# Nanobody design review: bacterial acyl carrier protein

Target, a bacterial acyl carrier protein: MTRDDIMEKVVEVLEDALGADPEDIVPAASLTADLDAESIDFLDIVFKLEQTFGFKVGQGELFPENMTDNEEWVQGDDITEAGMAMLQEKLPHVDLTPVIESKKVSKLAGIVTVDSIVNFVERKLDAAG

Starting nanobody (VHH): QVQLQESGGGSVQAGGSLKLSCAASGRTSSISAMGWFRQAPGQDREFVATISWSGRPRYADSVKGRFTISRDNAKNTGYLQMNSLKPEDTAVYYCAAVTTFGGRGLIFNIYWGQGTQVTVSS

Structure prediction before any mutation:
Amino acid sequence: MTRDDIMEKVVEVLEDALGADPEDIVPAASLTADLDAESIDFLDIVFKLEQTFGFKVGQGELFPENMTDNEEWVQGDDITEAGMAMLQEKLPHVDLTPVIESKKVSKLAGIVTVDSIVNFVERKLDAAG
Amino acid sequence: QVQLQESGGGSVQAGGSLKLSCAASGRTSSISAMGWFRQAPGQDREFVATISWSGRPRYADSVKGRFTISRDNAKNTGYLQMNSLKPEDTAVYYCAAVTTFGGRGLIFNIYWGQGTQVTVSS
């Protein structure tokens, strides 16, 4: 499956899950800032990706989750060095530059883009062989 | 920081109905969405239904028209009304809740209940 094939299917998933116009679902679009994704939509997106591509998405694999309950990773609004290492290990599909520079939890809000989703799918399919 | 307890499971004959409840406790003011997933023996956990803070529901195709998700924000409780039950609906049903921080789309925490068994016999 080529990257273009993956993009086409991801656009369909996002259109269905978010009600967004396909014209707005471009690689640089932030799911939250540009496509109006809400928290529940991320759960639905994960499920639809699993069904569309036939893989499982583990906890915290696609987007950061359960970070603010872990004092080893987050202290107030600040991400610790351990938390930053965890993000970089778990989210290789995401450009973490804004979070790395700021070290603030709030900078995670818009970090996941359409391109992030496509990168994630590509990596999962390559790992499956 | 959020605990979920499912209830309302049990055994019913095909064509029957059950209503599941999911009571949330702890720091429930940040719950932005609730959902139901299920897992049959030897199967992966699958999506059943979700409901957003605004009350917009979504359903898996296999349950659409038969199941209704709802929530009572005052009681911090979600519900799944399951009608026209089929043997294929037999599974452990898990409640999920999503909390958000710092507004819409900040990455969120997901909490799961321990599950309630639903058995539908022919």
């Amino acid at each position: 499956m080529t990257r273009d094939d993956i993009m086409e299917k991801v656009v369909e998933v996002l259109e269905d899950a978010l009600g967004a116009d396909p014209e707005d679902i471009v690689p640089a679009a932030s799911l939250t800032a540009d496509l109006d994704a809400e928290s529940i939509d991320f759960l639905d997106i994960v499920f639809k990706l699993e069904q569309t591509f036939g893989f499982k998405v583990g906890q915290g694999e696609l987007f950061p989750e359960n970070m603010t309950d872990n004092e080893e990773w987050v202290q107030g609004d600040d991400i610790t060095e351990a938390g930053m290492a965890m993000l970089q290990e778990k989210l290789p599909h995401v450009d973490l530059t804004p979070v790395i520079e700021s070290k603030k939890v709030s900078k995670l809000a818009g970090i996941v883009t359409v391109d992030s989703i496509v990168n994630f799918v590509e990596r999962k399919l390559d790992a499956a062989g | 920081q959020v605990q979920l307890q499912e209830s309302g499971g049990g055994s019913v004959q095909a064509g029957g109905s059950l209503k599941l409840s999911c009571a949330a406790s702890g720091r429930t003011s940040s719950i932005s969405a609730m959902g139901w997933f299920r897992q049959a023996p030897g199967q992966d956990r699958e999506f059943v239904a979700t409901i957003s803070w605004s009350g917009r529901p979504r359903y898996a195709d296999s349950v659409k028209g038969r199941f209704t998700i709802s929530r009572d924000n005052a009681k911090n409780t979600g519900y799944l009304q399951m009608n026209s039950l089929k043997p294929e609906d037999t599974a452990v049903y898990y409640c999920a809740a999503v909390t958000t921080f710092g507004g819409r789309g900040l990455i969120f925490n997901i909490y799961w209940g321990q599950g309630t068994q639903v058995t539908v016999s022919s």

The site combined exposed hydrophobic side chains with acidic neighbours. In the starting complex, binder A33 and T50 rested against target I40, while binder V98 and I110 covered target L43. Binder R56 and R58 in CDR2 formed salt bridges with target D41 and D44 respectively, and CDR3 ran along the target loop from P64 to D69.

Structures and outcomes alike were computed, with each mutation's effect inferred from the predicted interface rather than measured. Each candidate was built on the incumbent, the best design so far. Mutations always refer to the binder, and numbering is sequential, following no antibody scheme.

## 1. F108→I + N109→H

When introduced into the starting binder, F108→I + N109→H had little effect on predicted binding. In CDR3, F108 had lain against target S39, F42 and F63, and N109 had hydrogen-bonded to target N66, M67 and T68. Both replacements only grazed the target. New packing elsewhere, including binder F37 on target F47 and binder W112 on target L43, may have compensated. The starting design remained the incumbent.

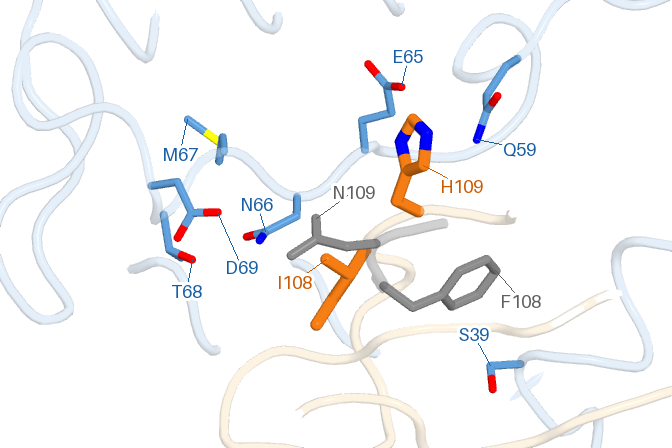
F108→I + N109→H near target S39, Q59, N66 and T68, with old side chains gray, new ones orange and target residues blue. In every panel, a dashed line is a polar contact in that particular model; the text follows the consensus of the predictions, so the two can differ.

## 2. T100→L + I107→S

With T100→L + I107→S, the binder's predicted engagement was preserved. CDR3 position 100 brushed target S39 with either side chain, while serine gave up I107's packing against target P64 and L108. Binder S32 and R56 lost polar contacts, but F37 and W112 again gained packing, perhaps balancing the losses. Neither mutation was kept.

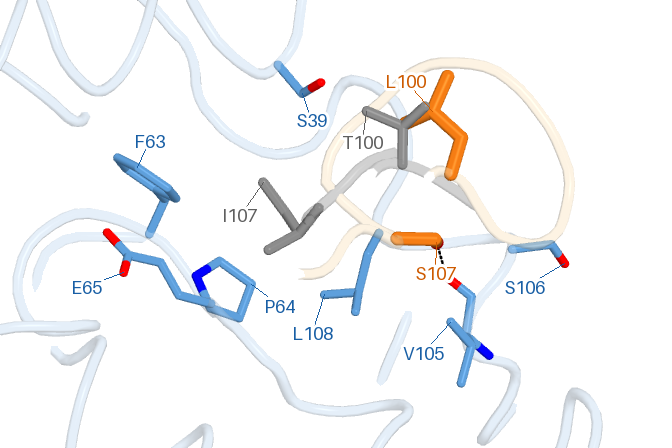
T100→L + I107→S with target S39, P64, V105 and L108.

## 3. V98→T + F101→Y

For the V98→T + F101→Y variant, binding was expected to be stronger than the incumbent's. Each mutation added a hydroxyl to CDR3. V98 had touched target L43, whereas threonine sat against target S39 and I40 and hydrogen-bonded to S39. Y101 kept the ring's contact with target T68, reached V105 and bonded to the G76 backbone. Binder F37 and W112 gained packing, while R56 lost its bridge to target D41.

The new hydrogen bonds plausibly helped, though neither mutation was tested alone. Both were carried forward.

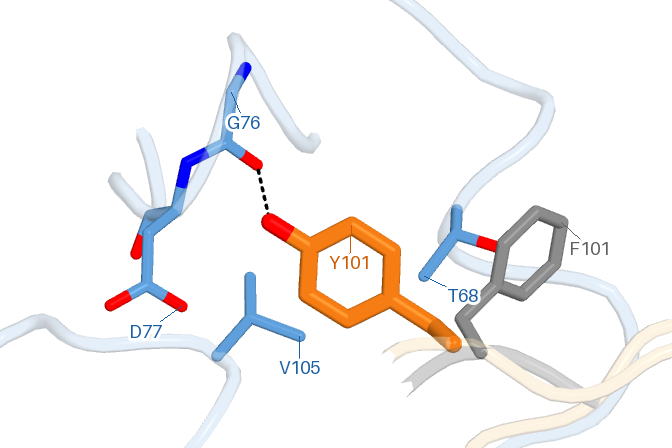
F101→Y among target T68, G76, D77 and V105.

## 4. R58→M

The binder bearing R58→M was modelled to engage less tightly than the incumbent. By now, this CDR2 arginine bridged to target D41, hydrogen-bonded to the A17 backbone and leaned on L18. Methionine, long but uncharged, scarcely reached D41, and binder I107 lost contact with target V105. Arginine's charged, hydrogen-donating tip probably mattered, and R58 stayed.

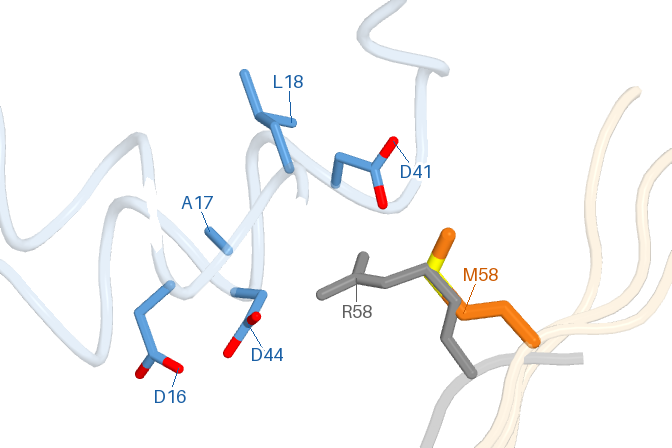
R58→M beside target A17, L18 and D41.

## 5. T98→Y + L106→M

T98→Y + L106→M seemed to diminish predicted affinity sharply. In CDR3, T98 had fitted against target S39 and I40, and L106 against target F42, A109 and V112. The candidate could not be placed reliably, leaving no new contacts to read. Tyrosine may have been too bulky for threonine's space, but methionine's part was unresolved. Both were dropped.

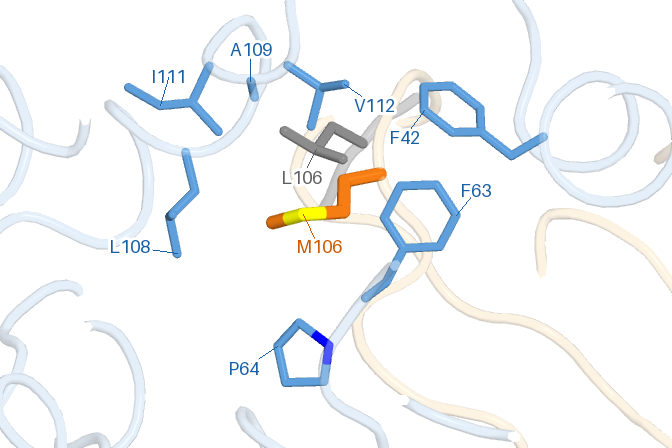
L106→M with target F42, A109 and V112.

## 6. A33→V + Y111→R

The binder was modified through A33→V + Y111→R, and its computed affinity fell steeply. A33 in CDR1 had touched target I40, and Y111 in CDR3 had hydrogen-bonded to target D69. No dependable bound arrangement emerged. Branched valine might have crowded I40, or arginine might have replaced the aromatic ring poorly despite complementing D69's charge. The incumbent stood.

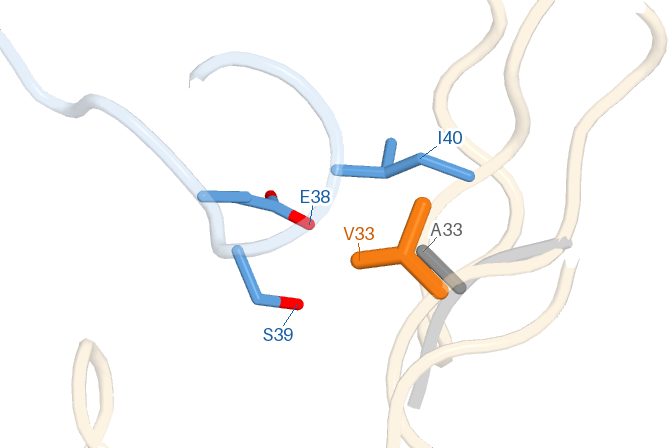
A33→V next to target E38, S39 and I40.

## 7. T98→K + I110→L

Introducing T98→K + I110→L severely impaired predicted binding. T98 had bonded to target S39, while I110, further along CDR3, had packed against target L43 and E65. The new complex was too uncertain to interpret. A long, charged lysine may have fitted badly beside target I40, although leucine's different branching could also have contributed. The pair was discarded.

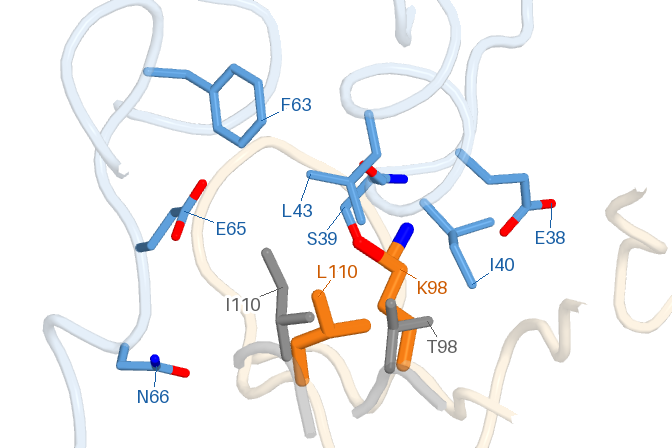
T98→K + I110→L with target S39, I40, L43 and E65.

## 8. R58→Y

Once the binder took on R58→Y, its modelled engagement was impaired. Tyrosine only skimmed target A17, replacing neither the backbone hydrogen bond there nor the salt bridge to target D41. As with methionine, a large neutral side chain appeared to be a poor substitute beside this acidic patch. Arginine was retained.

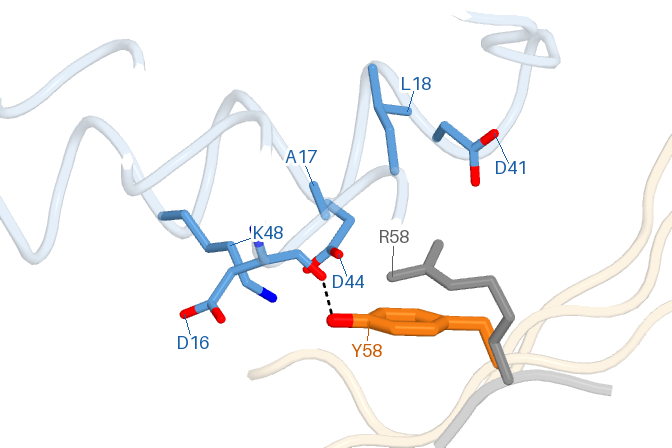
R58→Y near target A17, L18, D41 and D44.

## 9. R58→V + Y101→T

For R58→V + Y101→T, expected binding was weaker than the incumbent's. Valine could not reproduce arginine's bridge to target D41, and threonine lacked the ring that had lain against target T68 and V105. Either loss could have mattered, but the binder's placement was too doubtful to tell. Neither mutation advanced.

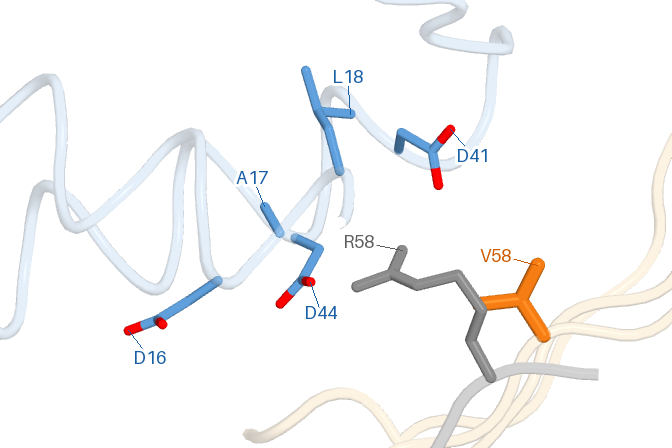
R58→V with target A17, L18 and D41.

## 10. A33→S + L106→G

The binder bearing A33→S + L106→G was predicted to engage more tightly than the incumbent. Serine preserved CDR1's contact with target I40. Glycine surrendered leucine's packing against target F42, A109 and V112, leaving only glancing contacts. These changes did not explain the gain, though glycine may have let CDR3 settle differently. This candidate became the incumbent.

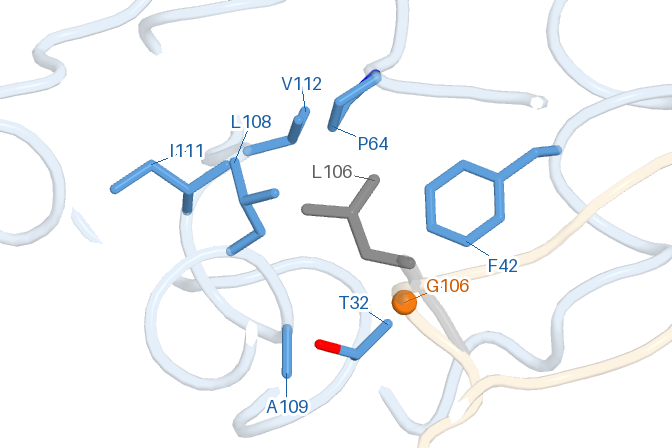
L106→G among target T32, F42, A109 and V112.

## 11. R56→K

R56→K seemed to leave computed affinity intact. This CDR2 arginine had been paired with target E38, whereas lysine found no lasting partner despite carrying the same charge. The bridge therefore looked dispensable, but with no clear gain, the incumbent kept R56.

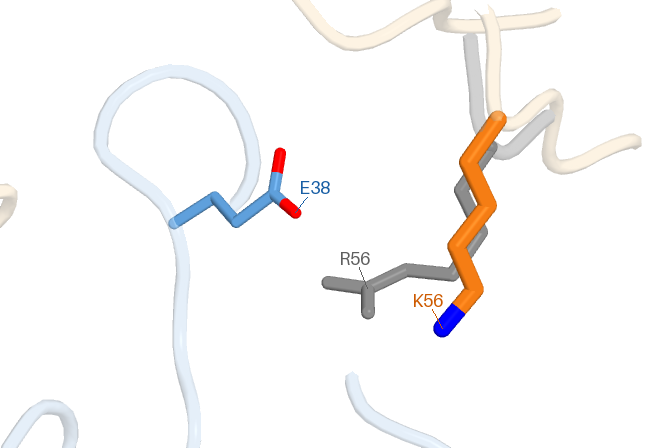
R56→K and target E38.

## 12. I110→S

With the binder modified through I110→S, predicted affinity rose. Serine kept this CDR3 position's contact with target L43 and its backbone hydrogen bond to N66, while adding hydrogen bonds to target E65 and N66. Binder F37 also gained contact with target D44. A small hydroxyl apparently suited the polar loop better than isoleucine's hydrocarbon, and S110 was adopted.

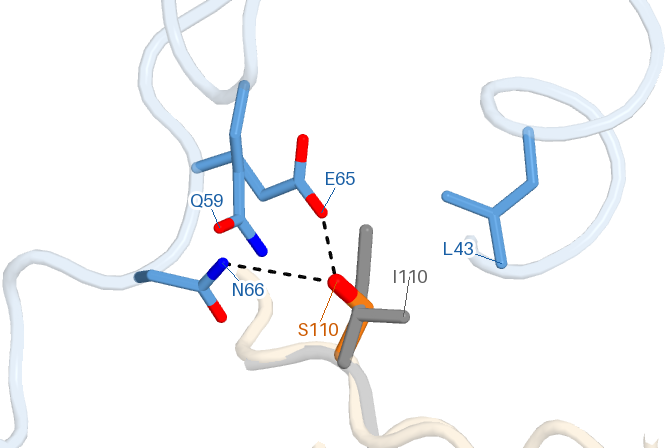
I110→S with target L43, Q59, E65 and N66.

## 13. T98→Y + G106→S

When introduced together, T98→Y + G106→S greatly weakened modelled binding. T98 had nestled against target S39 and I40, while G106 had only light contacts around target F42. No trustworthy complex resulted. Every larger replacement for T98 had now accompanied a steep loss, suggesting limited room, although each came with a second mutation. The incumbent was unchanged.

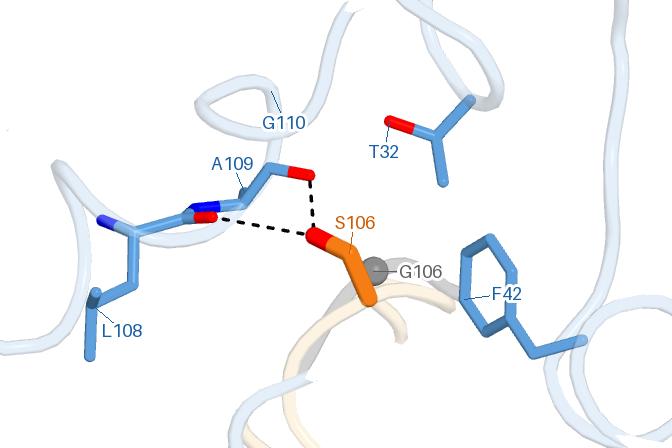
G106→S near target T32, F42, L108 and A109.

## 14. Y101→F + N109→L

On taking Y101→F + N109→L, the binder was predicted to engage far more weakly. Phenylalanine still lay against target T68 and V105 but lost tyrosine's hydrogen bond, by then made to target D77. Leucine stayed against target N66 but lost asparagine's bonds to N66, T68 and D69. Binder R104 and I107 also shed packing. Stripping these CDR3 polar groups probably cost affinity, and both mutations were rejected.

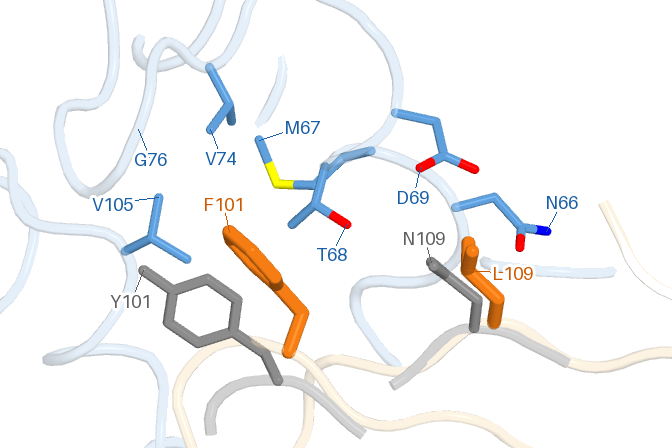
Y101→F + N109→L with target N66, T68, D69 and V105.

## 15. G102→R + G105→P

For G102→R + G105→P, binding was expected to exceed the incumbent's. G102 had lacked a steady partner, and arginine just reached acidic target D77. Proline turned G105's fleeting contacts with target T32 and E38 into packing, although binder S110 lost a hydrogen bond to target N66. A stiffer CDR3, charge attraction or both may have helped. The pair was carried forward.

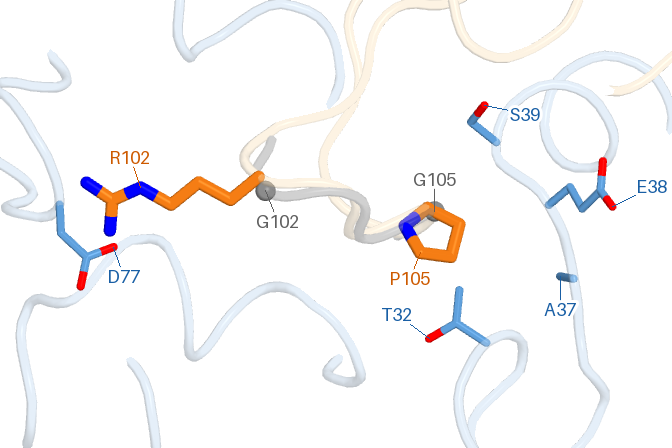
G102→R + G105→P with target T32, E38 and D77.

## 16. A96→Y + N109→T

The binder bearing A96→Y + N109→T was computed to engage much less tightly. At the base of CDR3, tyrosine pressed on target I40, which alanine had hardly touched. Binder F37 and F47 also met I40, while S33 and T98 lost it, suggesting a shifted fit. T109 bonded to the target N66 backbone but lacked asparagine's bonds to T68 and D69. Either mutation could have been responsible, and neither was kept.

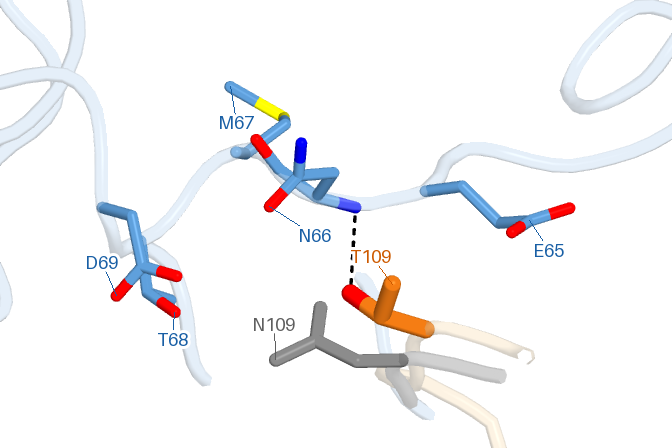
N109→T beside target N66, T68 and D69.

## The resulting design

The overall best was candidate 15, predicted to bind far better than the start. It carried A33→S + V98→T + F101→Y + G102→R + G105→P + L106→G + I110→S, and its interface was modelled with confidence.

Final sequence: QVQLQESGGGSVQAGGSLKLSCAASGRTSSISSMGWFRQAPGQDREFVATISWSGRPRYADSVKGRFTISRDNAKNTGYLQMNSLKPEDTAVYYCAATTTYRGRPGIFNSYWGQGTQVTVSS

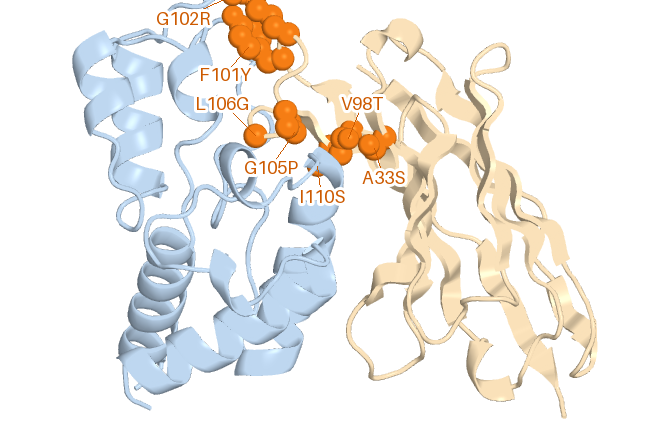
The final complex, with the target pale blue, the binder pale orange and side chains that differ from the start as orange spheres.

## What this target wants

The predictions favored hydrophobic cover combined with well-placed hydrogen bonds. Binder S33, T50 and T98 surrounded target I40, framework F37 and W112 covered target L43 and F47, and binder F108 met target F42.

Small hydroxyl side chains suited binder position 98, facing target S39, and position 110, facing target E65. Only the gain from S110 was isolated. The favored design also used binder Y101 to bond with target G76 and D77, and N109 and Y111 to reach target D69. Arginine was preferred at binder position 58, opposite target D41, whereas position 56 tolerated lysine. R102, P105 and G106 suited CDR3, each as part of a pair.

The predictions argued against neutral replacements for R58 and, less directly, against added bulk at binder positions 96 and 98 or valine at 33 combined with arginine at 111. Removing the polar groups of Y101 and N109 together was also disfavored, although histidine at 109 was tolerated alongside F108→I in the starting design.